# A nanobody against UPF0342 protein OEOE_0901

The target is the UPF0342 protein OEOE_0901 from Oenococcus.

Target sequence: MATLFDQAKLMARELQDSDEFKQLSTALAKVRADQEANSAFHDFQVAQKEIQELQSKGEEPKPEQIQRWQTTAQKAQQLKPIKDLSVVEQNLNNMLGEVNEIITAPLNELYLNN

Starting nanobody, numbered sequentially along the chain: EVQLVESGGGLVQPGGSLRLSCAASGRTFSLGMMAWFRQAPGQEREFVAGIFINLRLKLYADSVRGRFTNSRDNSKNTLYLQMNSLRAEDTAVYYCAAARKFGFFGYDEPDYYDYWGQGTLVTVSS

In silico complex, binder last:
Amino acid sequence: MATLFDQAKLMARELQDSDEFKQLSTALAKVRADQEANSAFHDFQVAQKEIQELQSKGEEPKPEQIQRWQTTAQKAQQLKPIKDLSVVEQNLNNMLGEVNEIITAPLNELYLNN
Amino acid sequence: EVQLVESGGGLVQPGGSLRLSCAASGRTFSLGMMAWFRQAPGQEREFVAGIFINLRLKLYADSVRGRFTNSRDNSKNTLYLQMNSLRAEDTAVYYCAAARKFGFFGYDEPDYYDYWGQGTLVTVSS
């Protein structure tokens, strides 16, 4: 167990040093530094939190809450700092997907060989 | 590594209904978003409807809200699009799309999606 978790900590450090992570950190800083983008991002986060709180209670969001989520997301993504954020998020998603495939491959092999 | 297969397209009269299906197979555990896009001749692909799977959040383009209903069968990894009150301008090839996720912005753009089906034609004509 110490060896597996030690390797995971090393992976986390490598992630923090990756170009993808640095680009994400920079993109988030630019969103926070742009008054319009920061405000739009905040409005979306509020709508998102509302949905998540209802989901945690097992409740369905009302149509108005869904439309507010969608409207705030669409408004935010019109702004250049948010568009730039979306691109770097996609790059990081691709990298993490590849890492996950490497980590889970032995499990897939185990089921195939049984 | 994820395969998407659409079905259910066809010819229908204005005011009619169709139900599209998209079966997902392969390594579907990493999917966070599934969506329907459509492309009419000479047009760009446009977002129609989608579901953020973990939020169970159903989204619609303004042009179809109230007429189309998307849903997902959790047990079959299948996305559905119920299309009611069809109009001539709904004529298009409909595509199923899926994405691995931790971000939300850009969900209505084709570049957001990692996997695509081959499409199913819907023709609304008298």

All structures and binding outcomes here are computed predictions, not measurements.

## CDR3 and its helical partners

The first variant is F52I+K101S+G103S+D108N. In CDR2, F52 rests on target W69; in CDR3, K101 grazes target N93, G103 target E89 and N93, and D108 target Q74. Predicted binding goes down, so the starting design remains the running best. I52 still meets W69 and S101 packs on N93, but binder L57 loses target I66, and binder F102 loses target E89 and L92. That thinner packing may be the cost, though no single change can be blamed.

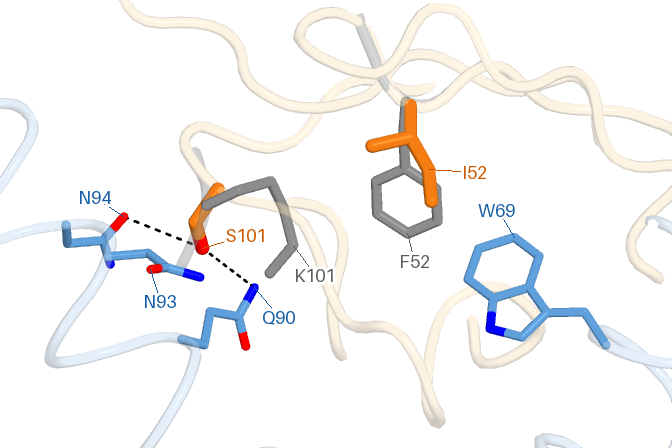
K101S and F52I near target W69, Q90, N93 and N94, with the old binder laid onto the new pose, old side chains gray, new ones orange and target residues blue. In every panel, a dashed line is a polar contact in that particular model; the text counts only contacts that most of the models share.

G106L replaces a CDR3 glycine that only brushes target Q77 and S86. It should come out ahead of the running best, and it is carried forward. L106 packs on both residues and its backbone hydrogen-bonds to Q77. A few contacts lapse elsewhere, but the leucine probably covers surface that glycine leaves bare.

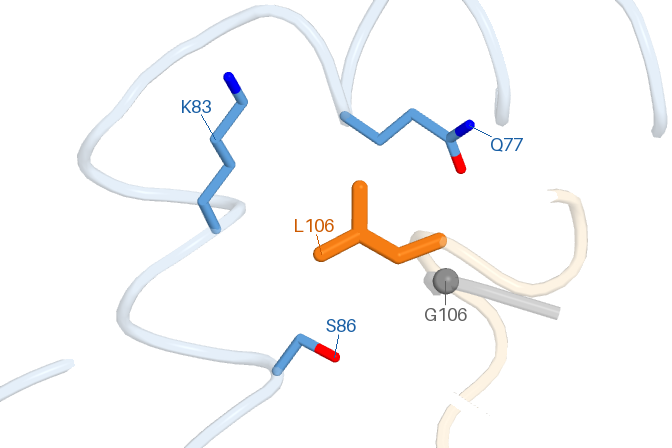
G106L beside target Q77, K83 and S86.

Next is L59Q+G103N+F105M+Y107S. CDR2's L59 lies on target W69 and Q70, and G103 is marginal. F105 sits in a largely hydrophobic pocket of target F41, F44, A73, A76, Q77 and I82, while Y107 packs on target W69 and hydrogen-bonds to Q70 and Q74. This sequence is predicted to bind far more loosely and is dropped. The complex cannot be modelled reliably, plausibly because so much nonpolar and aromatic surface goes at once.

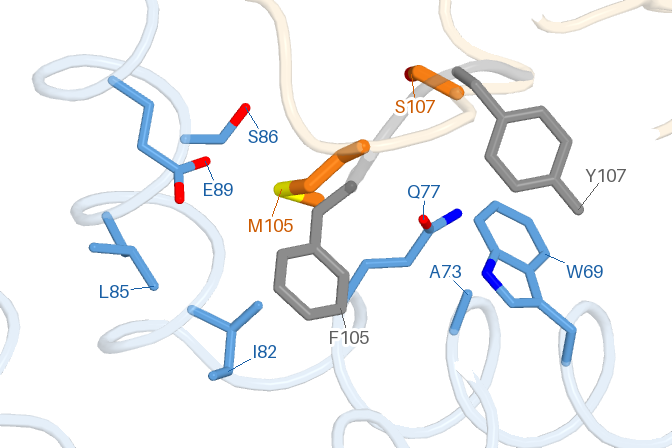
F105M and Y107S laid onto the earlier pose, near target W69, A73, Q77, I82 and S86.

F105N changes only the pocket phenylalanine. Under it, the modelled interface becomes weaker, and F105 stays. N105 merely skims target Q70 and the whole nanobody shifts: CDR2 loses target I51, E60 and I66, while CDR1 picks up target L96, E98 and N100. A small polar amide seems unable to hold the loop in that pocket.

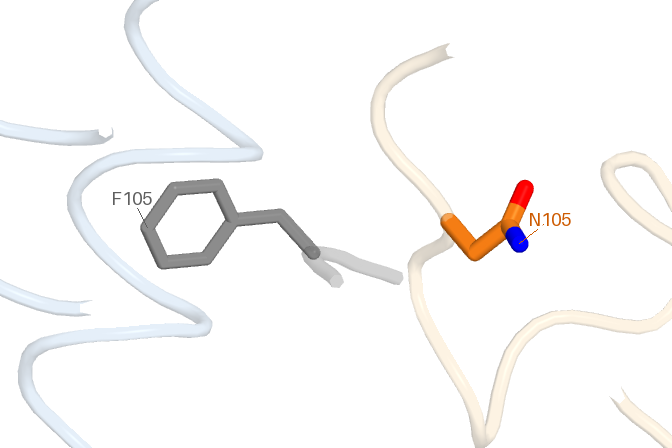
F105N, with the old binder laid onto the new pose.

F102L+F105N+L106P alters the same ring, along with F102, which lies on target N93, and L106, on target Q77 and S86. Put simply, the binder is expected to stick much less tightly, and the variant is discarded. No dependable pose emerges. F105N is already costly alone, and proline may add to that by restricting the loop and removing a backbone NH.

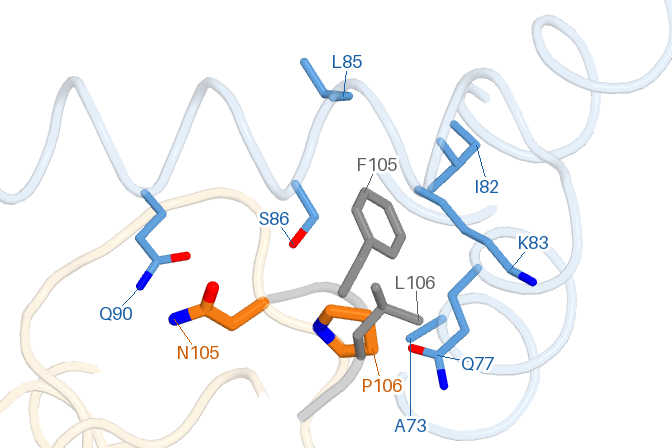
F105N and L106P laid onto the earlier pose, near target A73, Q77, I82 and S86.

F104Y adds a hydroxyl to the CDR3 ring that contacts target F44, Q48 and W69. The variant shows essentially unchanged predicted binding and is not adopted. Y104 keeps that packing and hydrogen-bonds to Q48. The new bond may only repay the cost of taking these polar groups out of water.

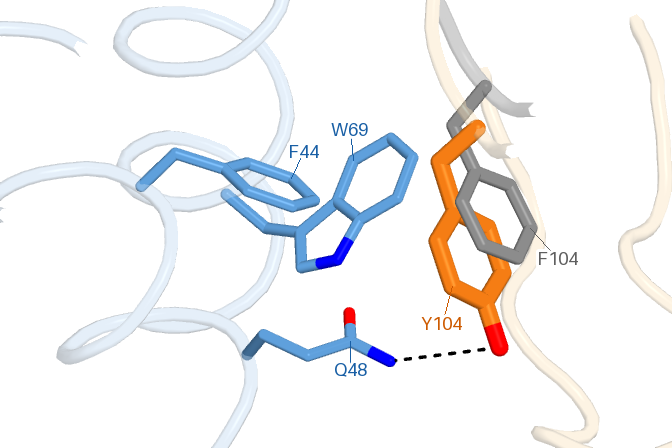
F104Y against target F44, Q48 and W69.

## The polar edge and the pocket rim

In N54K+K101R+F102K, CDR2's N54 is just within reach of target Q55, K101 packs on and hydrogen-bonds to target Q90, and F102 lies on target N93. Predicted binding goes up, making this the running best. K102 spans Q90 and N93, R101 only grazes N93, and K54 stays marginal. Framework R65 also regains a hydrogen bond to target Q70. Lysine may suit this amide-rich edge better than phenylalanine does, but the changes are not tested separately.

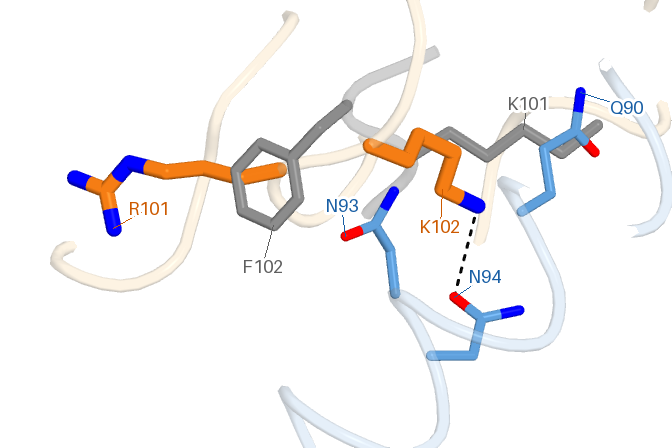
F102K and K101R beside target Q90, N93 and N94.

F29S+A99S+F104Y+L106Y combines two positions with no lasting target contact, F29 in CDR1 and A99 in CDR3, with F104 on target F44, Q48 and W69 and L106 on target Q77 and S86. It should finish ahead of the running best, and all four changes are kept. Neither serine engages the target, and Y104 again bonds to Q48. Y106 retains the leucine's contacts, adds packing on target K83 and hydrogen-bonds to the backbone of Q77 and K83. Since F104Y was neutral earlier, Y106 is a plausible contributor, although this variant does not isolate it.

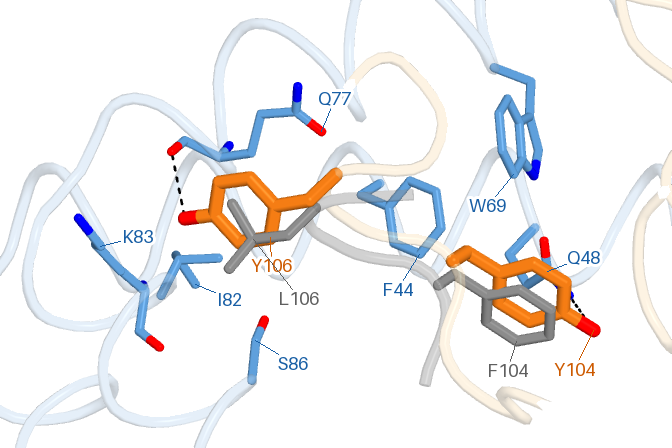
L106Y and F104Y with target F44, Q48, W69, Q77, K83 and S86.

L55Y+R56Q+F105Y+Y106A changes both loops. In CDR2, L55 packs on target I51 and Q52, and R56 bonds to the backbone of target Q55; in CDR3, F105 fills the pocket and Y106 covers its rim. This sequence is predicted to bind far more loosely and is set aside. There is no trustworthy pose to inspect. Alanine cannot reach across the rim, and a hydroxyl may be unwelcome in the pocket, but either explanation is conjecture.

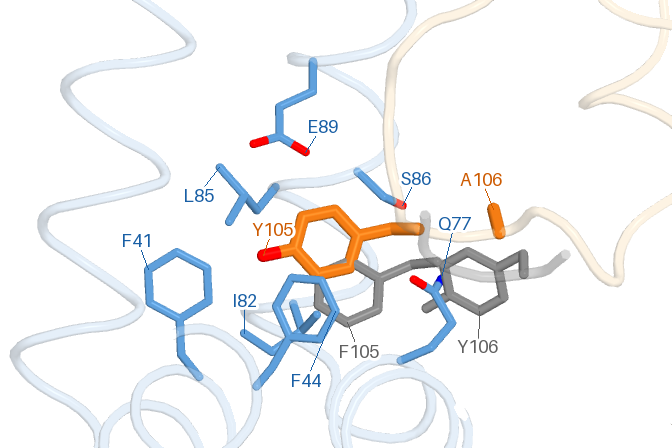
F105Y and Y106A near target F41, F44, Q77, I82 and S86.

F105I puts a branched aliphatic side chain in place of the pocket ring. The modelled interface becomes much weaker, so phenylalanine is retained. I105 touches target F44 and A73 and makes a backbone hydrogen bond to Q77, but no longer packs on F41, A76 or I82. Neighbouring binder Y104 also loses target F44 and its bond to Q48. Hydrophobicity alone appears insufficient: the pocket seems to need the ring's reach and flat shape.

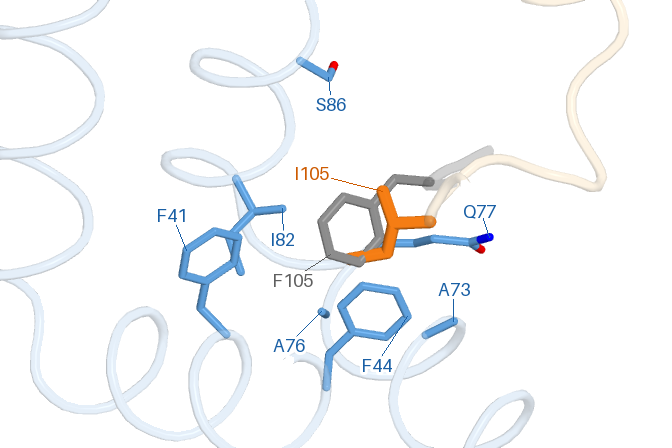
F105I among target F41, F44, A73, A76, Q77 and I82.

## The W69 face and the surrounding loops

L59H changes the CDR2 leucine lying on target W69 and Q70. In the prediction, it makes the binder stick far less tightly, and it is not kept. H59 touches the same residues, so the local contacts explain little. Elsewhere, binder L55 loses target I51, K102 loses target N93, and Y104 loses its bond to target Q48. A polar ring may seat the nanobody differently.

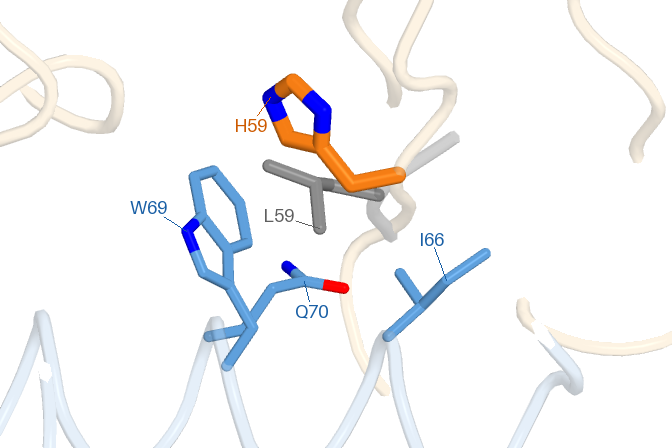
L59H beside target I66, W69 and Q70.

Y106D replaces the tyrosine spanning target Q77, K83 and S86. The variant shows poorer predicted binding, and Y106 remains. D106 keeps only its backbone hydrogen bond to Q77, with no salt bridge to K83. This supports a role for the tyrosine side chain itself, whose reach a short carboxylate presumably cannot match.

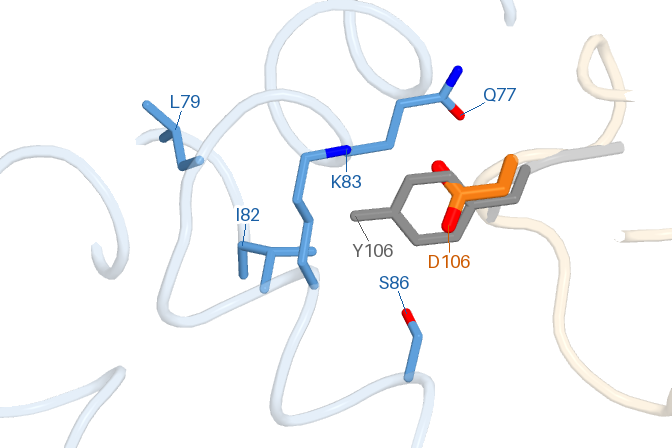
Y106D near target Q77, K83 and S86.

R27S shortens a CDR1 arginine that only just reaches target E101. Predicted binding stays about where it is, and the running best stands. S27 makes no steady contact, suggesting that this peripheral pairing of charges is worth little.

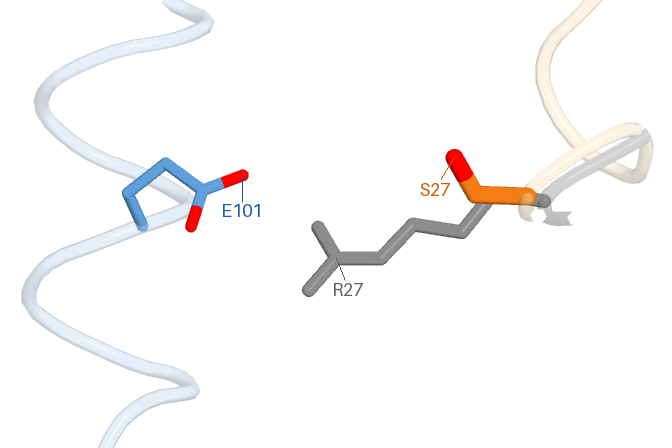
R27S near target E101.

L59F swaps the leucine on target W69 and Q70 for a larger hydrophobe. It should come out behind the running best and is not adopted. F59 keeps both contacts, but binder Y107 loses its hydrogen bonds to target Q70 and Q74, and binder L55 again leaves target I51. Taken with histidine, this suggests that a ring here disturbs the surrounding fit.

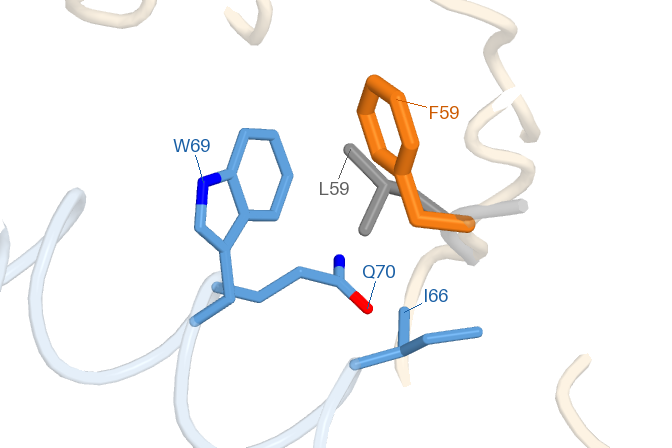
L59F beside target I66, W69 and Q70.

L57V+K102N+Y106S shortens three side chains: CDR2's L57 on target I51, I66 and W69, K102 on target N93, and Y106 on the rim. This sequence is predicted to bind much more loosely and is dropped. V57 misses I66, N102 only brushes N93, and S106 retains just the backbone bond to target Q77. The lost reach probably adds up, though each change's share is unknown.

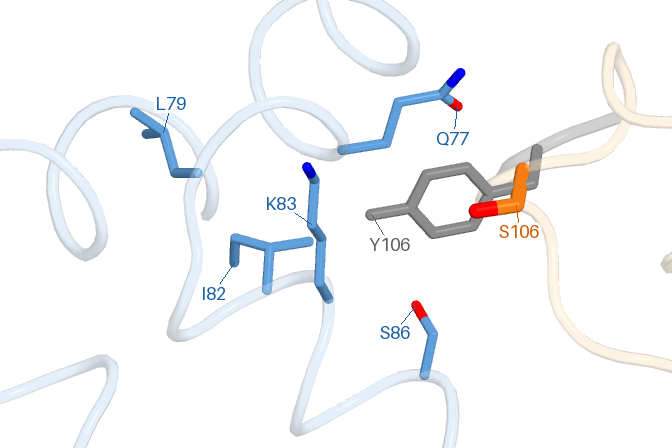
Y106S near target Q77, K83 and S86.

L55N+K102S+Y106H+D108Y alters L55 on target I51 and Q52, K102 on target N93, Y106 on the rim, and D108, which hydrogen-bonds to target Q77. The modelled interface becomes far weaker, leaving the running best in place. Y108 keeps a bond to Q77 and adds packing there and on target Q74. However, N55 trades its packing for a backbone bond to target Q55, S102 disengages, and H106 contacts only Q77. Those losses seem to outweigh the gain.

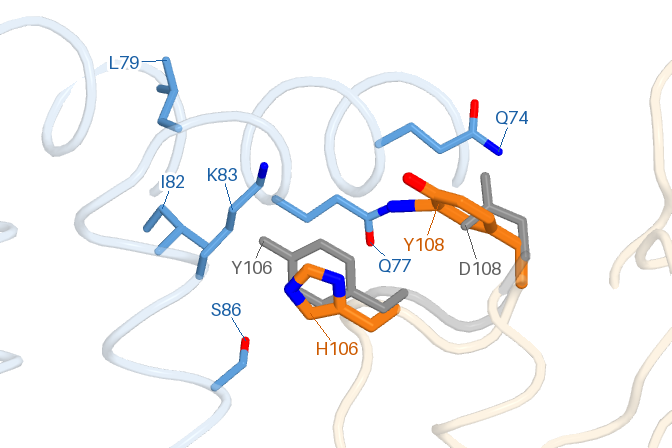
Y106H and D108Y near target Q74, Q77, K83 and S86.

L55I+Y104R+D108P changes L55 and D108 again, together with Y104 on target F44, Q48 and W69. The binder is expected to stick far less tightly, and the variant is discarded. No reliable pose is found. A charge between the target's aromatic rings could be costly, as could proline in the loop, but their effects cannot be separated.

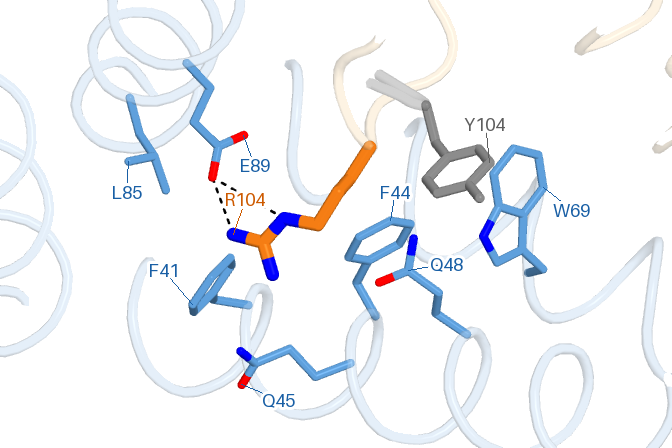
Y104R near target F41, F44, Q48 and W69.

## What this target wants from a binder

The best design overall carries F29S+N54K+A99S+K101R+F102K+F104Y+G106Y. It is predicted to bind far better than the start, with a confidently modelled interface.

Final sequence: EVQLVESGGGLVQPGGSLRLSCAASGRTSSLGMMAWFRQAPGQEREFVAGIFIKLRLKLYADSVRGRFTNSRDNSKNTLYLQMNSLRAEDTAVYYCAASRRKGYFYYDEPDYYDYWGQGTLVTVSS

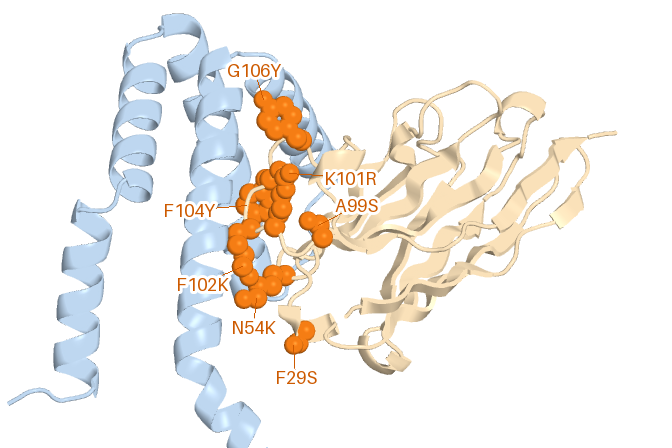
The final complex, with the target pale blue, the binder pale orange and side chains that differ from the start as orange spheres.

The predictions favor an aromatic stretch in CDR3. Binder position 105 wants phenylalanine in the pocket formed by target F41, F44, A73, A76, Q77 and I82. Position 104 accepts phenylalanine or tyrosine against target F44, Q48 and W69. Position 106 benefits from a large side chain, with tyrosine offering both packing and hydrogen bonds along the target's Q77, K83 and S86 rim. Binder Y107 links target W69 to Q70 and Q74, although it is never changed alone.

In CDR2, the favored design lays leucines 55, 57 and 59 across target I51, I66 and W69, with the clearest evidence for leucine at 59. Long basic side chains at binder 101 and 102 appear to suit target Q90 and N93, while binder R27 matters little. The predictions argue against rings at 59, replacements for the phenylalanine at 105, and short side chains at 106.